# Side-chain changes in an antibody Fv modelled against an Lrp/AsnC domain

The target was the Lrp/AsnC ligand binding domain-containing protein of Dactylosporangium darangshiense.

Target sequence: MTSSPATWAGDVQAVVLVRTVDPGAARLQRLLRRVPGVSAAWYLAGDADLLLLVSCQGLPELRRLITRLRIEGGATATTTHLVLRRLDAGADQAS

Starting Fv: VH: EVQLVESGGGLVQPGGSLRLSCAASGFTFSSYHMTWVRQAPGKGLEWVSYISVSGNFIYYADSVKGRFTISRDNSKNTLYLQMNSLRAEDTAVYYCARVIVTDTTTYFDVWGQGTLVTVSS VL: DIQMTQSPSSLSASVGDRVTITCQASQDINTYLNWYQQKPGKAPKLLIYDASSLYTGVPSRFSGSGSGTDFTFTISSLQPEDIATYYCQQIDFYVYTFGQGTKVEIK

Structure prediction before any mutation:
Amino acid sequence: MTSSPATWAGDVQAVVLVRTVDPGAARLQRLLRRVPGVSAAWYLAGDADLLLLVSCQGLPELRRLITRLRIEGGATATTTHLVLRRLDAGADQAS
Amino acid sequence: EVQLVESGGGLVQPGGSLRLSCAASGFTFSSYHMTWVRQAPGKGLEWVSYISVSGNFIYYADSVKGRFTISRDNSKNTLYLQMNSLRAEDTAVYYCARVIVTDTTTYFDVWGQGTLVTVSS
Amino acid sequence: DIQMTQSPSSLSASVGDRVTITCQASQDINTYLNWYQQKPGKAPKLLIYDASSLYTGVPSRFSGSGSGTDFTFTISSLQPEDIATYYCQQIDFYVYTFGQGTKVEIK
Repeated sequence: MTSSPATWAGDVQAVVLVRTVDPGAARLQRLLRRVPGVSAAWYLAGDADLLLLVSCQGLPELRRLITRLRIEGGATATTTHLVLRRLDAGADQAS
Repeated sequence: EVQLVESGGGLVQPGGSLRLSCAASGFTFSSYHMTWVRQAPGKGLEWVSYISVSGNFIYYADSVKGRFTISRDNSKNTLYLQMNSLRAEDTAVYYCARVIVTDTTTYFDVWGQGTLVTVSS
Repeated sequence: DIQMTQSPSSLSASVGDRVTITCQASQDINTYLNWYQQKPGKAPKLLIYDASSLYTGVPSRFSGSGSGTDFTFTISSLQPEDIATYYCQQIDFYVYTFGQGTKVEIK
């Protein structure tokens, strides 16, 4: 059992790419309704089936969500990218 | 040694307010989520509130939602519970506790000694 | 919030007896359930996590089982030092609800 003094200092945001054989991602949707922190989920065309935007209280909570996606949610593969910072695309800048 | 010490309990009239403090020592407070749990005299444990290390994830039991506010000051190693609109059913010993998270579970490993809050006329 | 209902509220048993406590969740919580022991005047201690996993240093006479909504905690051979109140706690949601407790006494 791993204790949780976080070396990552606080909140974690991630992009999680998911592959599933589950039709319509039904198990994944049921899981996500039980666990807060997923702010968006999209179906994708291409190598991954879904993209999730995730905010968690720390790395242990993110690891737990990833494990649950695989064991409970029907994910056959996951790829997790931690968000370092959000880029401003410049849309609200006046030139 | 890891310690949590609650303070600020006392006698208060219904409708009144009270602020509890929980002073942490012996560990890196800013690295741990924290929680409040209460226990009415002769009754069982009731979870009250939770706050993440950053303070950005906060959850309350339905029984206190809208009346209690949890907060933390990581620079002072202190957890707080602001209790407003107090009712007789809020009478309890209030414990703070340190939250441990693993891949499979969340539990409370270190508890304070508690501070008594009595709400009566 | 999820409600956790324990049965019985109290029990008396003799040293060596098998003791069984049940806990029922108002919703499916998978195996995300802990069991705590609270001795009089002391803070609670974790005994069982993930419904059935024994916490480090906890005697093997303690065990847990169940999933979904129905959970069982067992002391296989009650010892005098097991006088305490026992609580289940759900941790599936970020609202960490305790059961109301079961007080265990020696006859």

Every structure and effect on binding reported here came from computation rather than experiment.

## The helical face of the target

The first variant combined L:Tyr32Arg and L:Ile91Leu (H: and L: mark the binder's heavy and light chains, target residues have no prefix, and each chain is numbered sequentially). In CDR-L1, L:Tyr32 had rested against Arg68 and Glu72 and hydrogen-bonded to the latter, while L:Ile91 of CDR-L3 had only grazed Arg64. This variant was predicted to be a stronger binder than the starting design and became the template, the best design so far, on which further changes were made. L:Arg32 formed a salt bridge with Glu72, despite lying against the like-charged Arg68, and L:Leu91 made no lasting contact. The salt bridge was a plausible source of the gain, although the two changes were not separated.

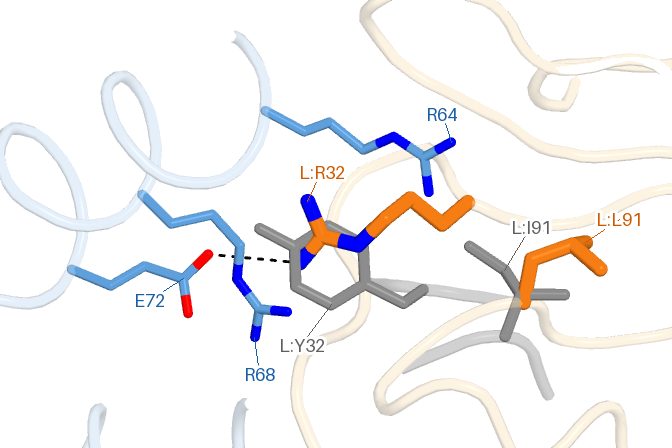
L:Tyr32Arg and L:Ile91Leu with Arg64, Arg68 and Glu72, showing old side chains in gray, new ones in orange and target residues in blue. Each close-up shows one of several predicted models, with close polar atoms joined by dashes; the discussion ignores those that don't recur across predictions.

H:Thr106Asp altered a CDR-H3 residue that had hydrogen-bonded to Arg64. Set against the template, the variant was a stronger binder in the model, and the change was carried forward. The aspartate formed a salt bridge with Arg64, suggesting that this arginine preferred a charged partner to a neutral hydroxyl. Elsewhere, H:Tyr50 and L:Tyr94 gained hydrogen bonds to Gln57 as H:Tyr59 lost its own, and L:Phe93 came into contact with Leu31.

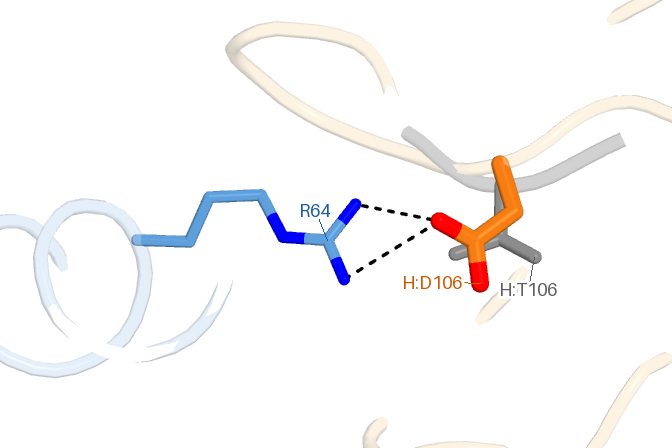
H:Thr106Asp beside Arg64.

## CDR-H2 and the surface around Gln57

H:Ile58Lys replaced a CDR-H2 residue that had no consistent contact with the target. Given this change, the binder was expected to bind about as well as before, and the template was retained. The lysine did not engage the target either, which probably explained why exchanging a hydrophobic side chain for a charged one mattered so little.

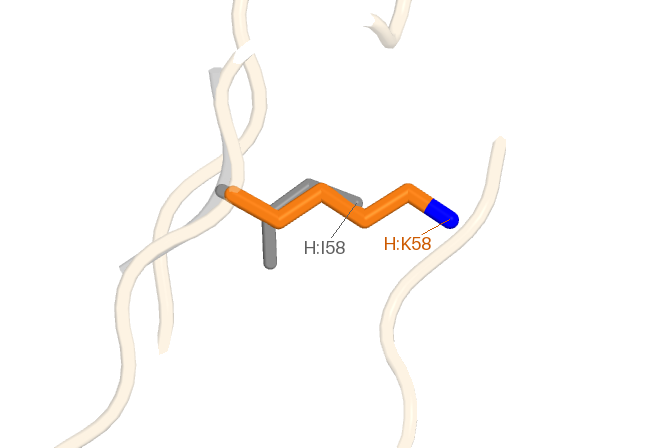
H:Ile58Lys, with no target residue near enough to be drawn.

The adjacent change, H:Tyr59Asn, removed a ring that had lain against Pro36. This variant was predicted to be a far weaker binder than the template and was discarded. The asparagine found no stable partner and the binder shifted. H:Val53 met Ala9 and Gly10, but the H:Tyr50 hydrogen bond to Gln57, the H:Phe57 contact with Asp11 and the L:Arg32 salt bridge with Glu72 were lost. Aromatic rings stack well on proline, and this contact may have helped to position the whole Fv.

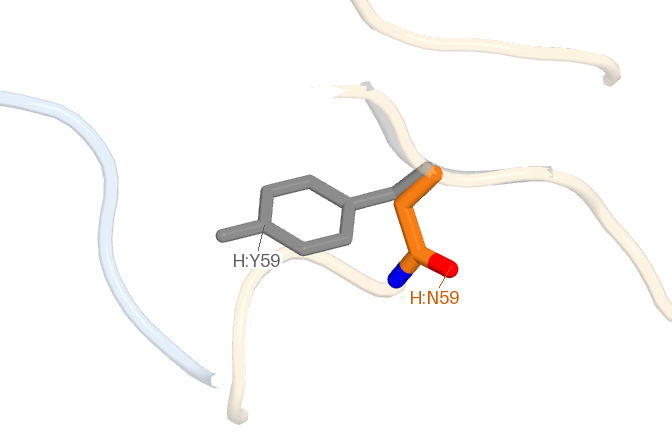
H:Tyr59Asn, with the old binder laid onto the new pose and no target residue near enough to be drawn.

H:Phe57Asn was then paired with the reversion L:Arg32Tyr. The phenylalanine had covered Asp11, Ser55, Cys56 and Gln57, and the arginine had bridged to Glu72 beside Arg68. Relative to the template, the variant was computed to be a much weaker binder and was rejected. No reliable binding pose emerged. Losing both a broad nonpolar surface and a salt bridge could account for this, but the share of each remained unknown.

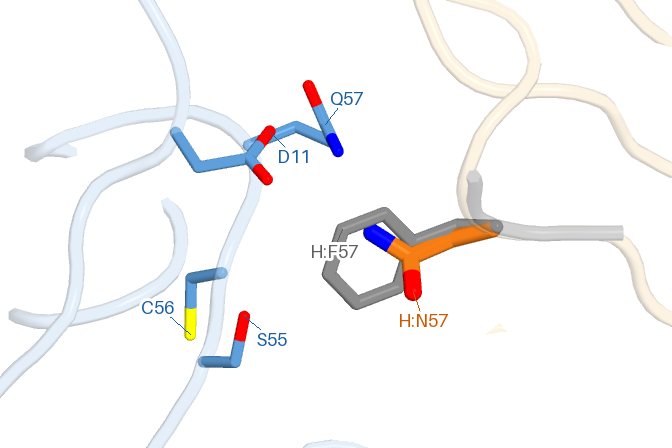
H:Phe57Asn with Asp11, Ser55, Cys56 and Gln57.

L:Tyr94Gly removed a CDR-L3 side chain that had contacted Pro36 and Gln57 and hydrogen-bonded to Gln57 and Arg64. With this change, the binder was expected to bind far worse, so the template stood. The model could not place the variant on the target with confidence. Glycine offers neither a ring nor a hydroxyl, and it may also have loosened the loop.

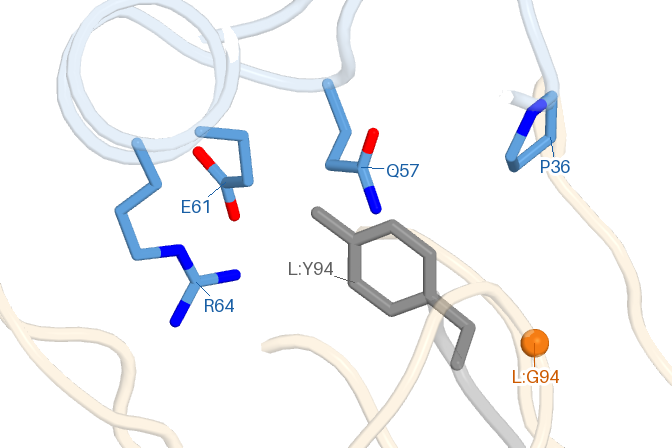
L:Tyr94Gly, laid onto the earlier design's pose, with Pro36, Gln57, Glu61 and Arg64.

## The light-chain loops and CDR-H2

L:Asn30Lys changed a CDR-L1 residue that had only brushed Ile71. The variant was a weaker predicted binder than the template and was set aside. The lysine lay against Glu72 without forming a salt bridge. The contacts did not explain the loss, although more positive charge near L:Arg32 and Arg68 may have been unfavorable.

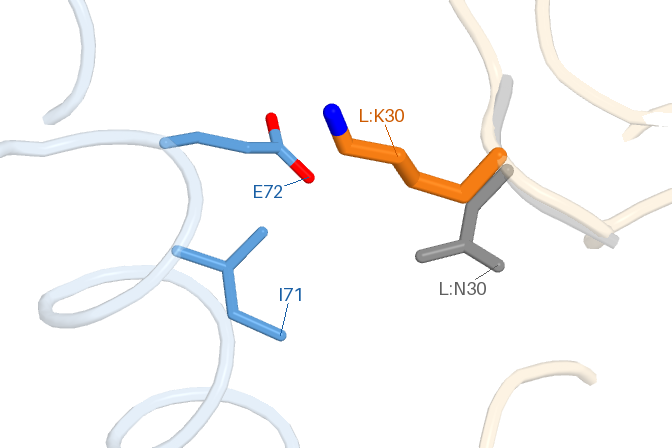
L:Asn30Lys with Ile71 and Glu72.

L:Leu91Asp revisited a position where leucine made at most a glancing contact with Arg64. Compared with the template, this variant was modelled as a stronger binder, and it became the new template. The aspartate joined H:Asp106 in forming a salt bridge with Arg64, and L:Phe93 gained a contact with Leu65. Isoleucine and leucine had scarcely engaged the arginine, whereas a carboxylate could complement its charge, which was the likely reason for the gain.

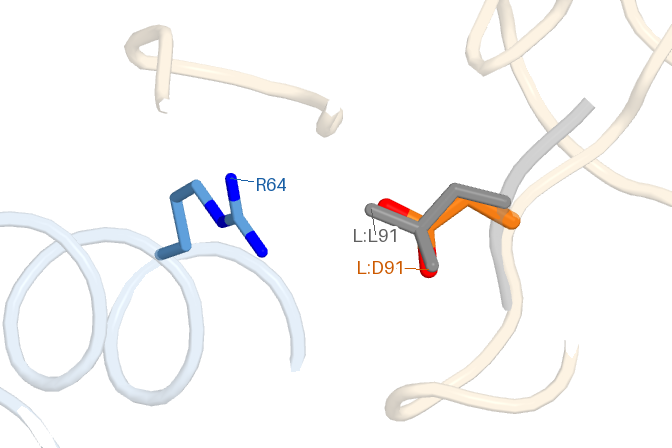
L:Leu91Asp beside Arg64.

H:Phe57Met and H:Tyr59Phe together altered the ring spanning Asp11 and Ser55 to Gln57 and the ring resting on Pro36. Given both changes, the binder was predicted to bind much worse, and neither was kept. The variant had no dependable pose, even though both replacements were hydrophobic. A flexible methionine may have been a poor substitute for a flat ring, or the tyrosine hydroxyl may have mattered; the pair could not distinguish these possibilities.

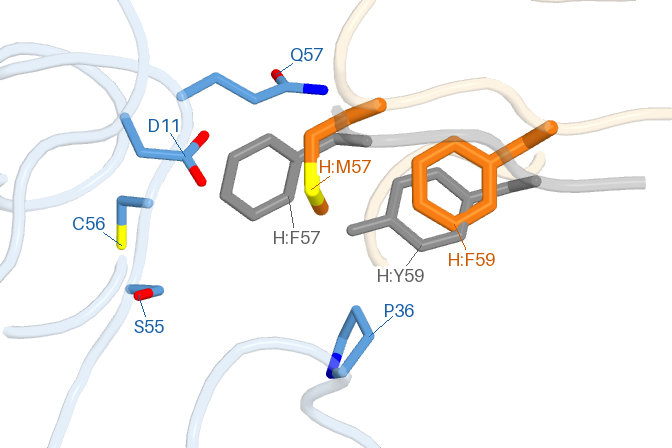
H:Phe57Met and H:Tyr59Phe with Asp11, Pro36, Ser55, Cys56 and Gln57.

H:Phe57Tyr, made alone, added a hydroxyl to the ring covering Asp11, Ser55, Cys56 and Gln57. This variant was computed to be a weaker binder than the template and was not adopted. The tyrosine kept those contacts and hydrogen-bonded to the backbone of Cys56, but H:Thr102 lost a backbone hydrogen bond to Arg64. The new bond perhaps failed to repay the cost of accommodating the hydroxyl and stripping it of water.

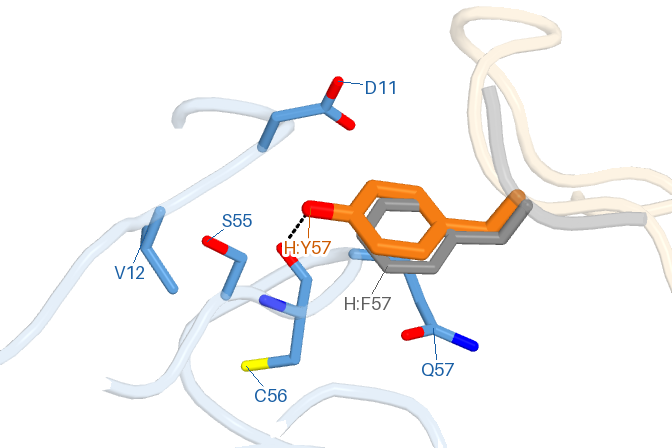
H:Phe57Tyr with Asp11, Val12, Ser55, Cys56 and Gln57.

L:Asp92Ile replaced a CDR-L3 carboxylate that had formed salt bridges with Arg34 and Arg68. Set against the template, the variant was a far weaker binder in the prediction and was dropped. Isoleucine still touched Arg68, but the salt bridges were gone, as was the L:Phe93 contact with Leu65. Nonpolar contact apparently could not replace charge pairing between these arginines.

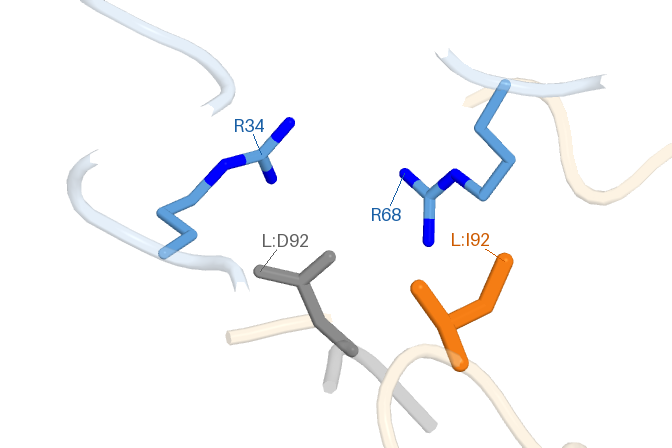
L:Asp92Ile with Arg34 and Arg68.

Another variant combined H:Ser52Pro, at a CDR-H2 residue in contact with Gln57, and L:Asp92Glu, which lengthened the partner of Arg34 and Arg68. With these changes, the binder was expected to bind far worse, and the template remained. The Fv adopted a different pose, in which the proline merely grazed Arg33 and the glutamate Arg30. Proline may have distorted its loop, or glutamate may have been too long for the original salt bridges, but neither was tested alone.

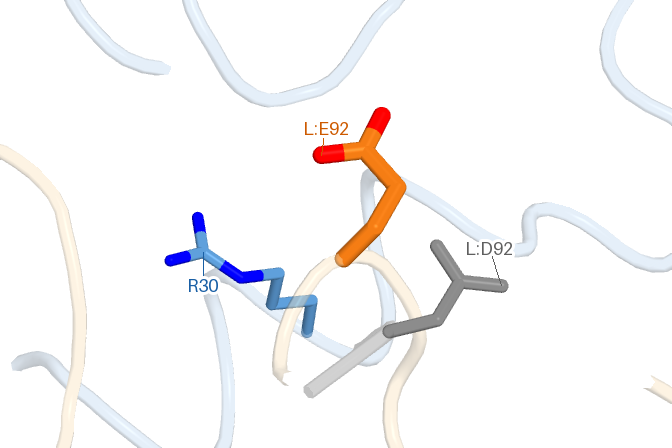
L:Asp92Glu near Arg30, with the old binder laid onto the new pose.

## CDR-H3 and CDR-L1

H:Thr102Asp changed a residue that had made a backbone hydrogen bond with Arg64. The variant was essentially no different from the template in predicted binding and was not carried forward. The same bond persisted and no salt bridge appeared, suggesting that the side chain contributed little here.

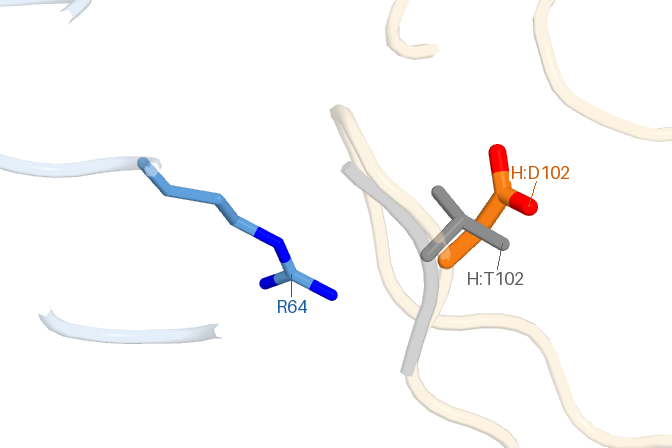
H:Thr102Asp beside Arg64.

L:Arg32Trp replaced the arginine that paired with Glu72 close to Arg68. Against the template, this variant was modelled as a weaker binder, and the arginine was retained. Tryptophan lay against Arg68 and Ile71 and hydrogen-bonded to Glu72. H:Val101 reached Pro60, and H:Thr104 and L:Asp91 gained backbone hydrogen bonds to Arg68, but the L:Asp92 salt bridge to Arg68 and the H:Thr102 bond to Arg64 disappeared. The lost charge pairs probably outweighed the added contacts, consistent with the earlier gain when arginine replaced tyrosine.

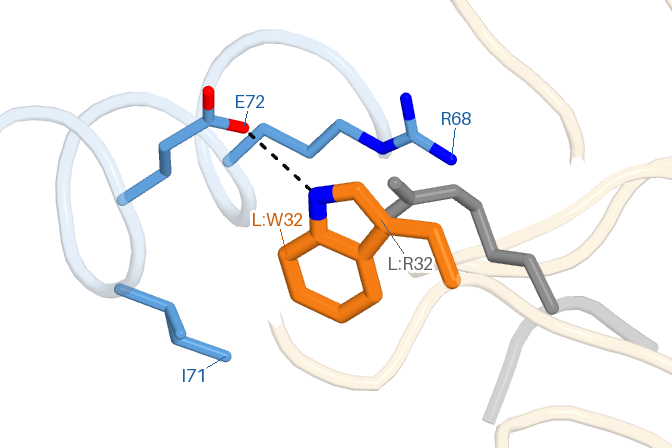
L:Arg32Trp with Arg68, Ile71 and Glu72.

H:Asp103Ser altered a residue that had formed a salt bridge with Arg63 in the starting design but only skimmed Arg63 and Arg64 in the template. Given this change, the binder was expected to bind much as before, and the template was left unchanged. Serine made only a marginal contact with Arg64, so the charge removed had presumably been doing little.

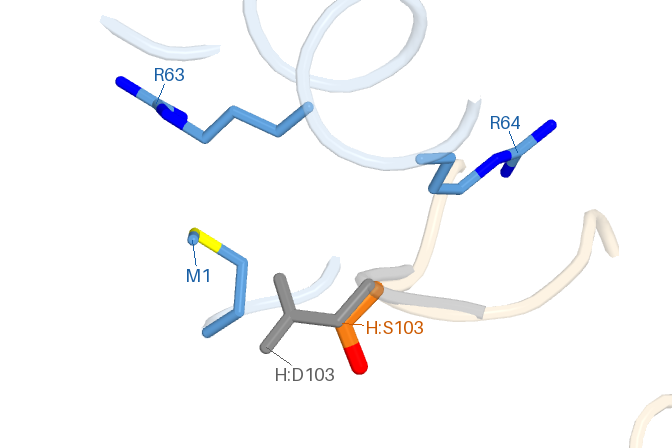
H:Asp103Ser with Met1, Arg63 and Arg64.

## Requirements of the interface

The best design overall was the L:Leu91Asp variant, which differed from the start by H:Thr106Asp, L:Tyr32Arg and L:Ile91Asp. It was predicted to bind far better than the starting Fv, through a confidently modelled interface.

Final Fv: VH: EVQLVESGGGLVQPGGSLRLSCAASGFTFSSYHMTWVRQAPGKGLEWVSYISVSGNFIYYADSVKGRFTISRDNSKNTLYLQMNSLRAEDTAVYYCARVIVTDTTDYFDVWGQGTLVTVSS VL: DIQMTQSPSSLSASVGDRVTITCQASQDINTRLNWYQQKPGKAPKLLIYDASSLYTGVPSRFSGSGSGTDFTFTISSLQPEDIATYYCQQDDFYVYTFGQGTKVEIK

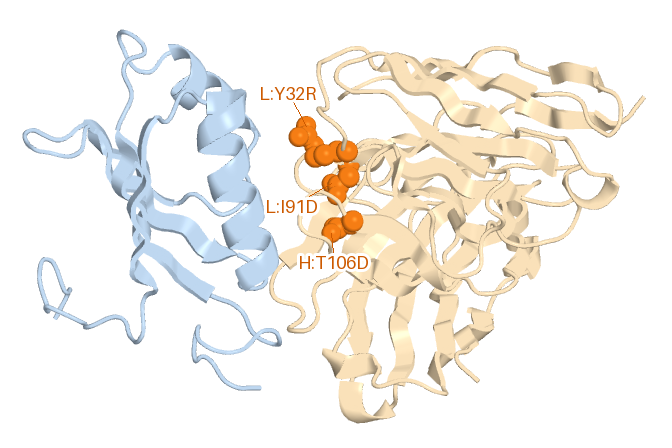
The whole final complex, with the target in pale blue, the binder in pale orange and side chains differing from the start as orange spheres.

On the helical face, the predictions favored well-placed complementary charges: H:Asp106 and L:Asp91 for Arg64, L:Asp92 for Arg34 and Arg68, and L:Arg32 for Glu72. Proximity alone was not enough, since adding an acid at H:102 or removing one at H:103 made little difference.

On the neighboring surface they favored aromatic residues, with H:Phe57 over Asp11 and Ser55 to Gln57, H:Tyr59 on Pro36, and L:Tyr94 against Pro36 and Gln57. L:Phe93 also made broad contact, including Leu31 and Leu65, while H:His33 hydrogen-bonded to Glu61, H:Tyr50 to Gln57, and H:Ser54 and H:Asn56 to Asp11, although none of these was varied.

The predictions argued against shrinking the tyrosines at H:59 and L:94, adding a hydroxyl at H:57, placing lysine at L:30, and trading the salt bridges at L:32 or L:92 for nonpolar contact.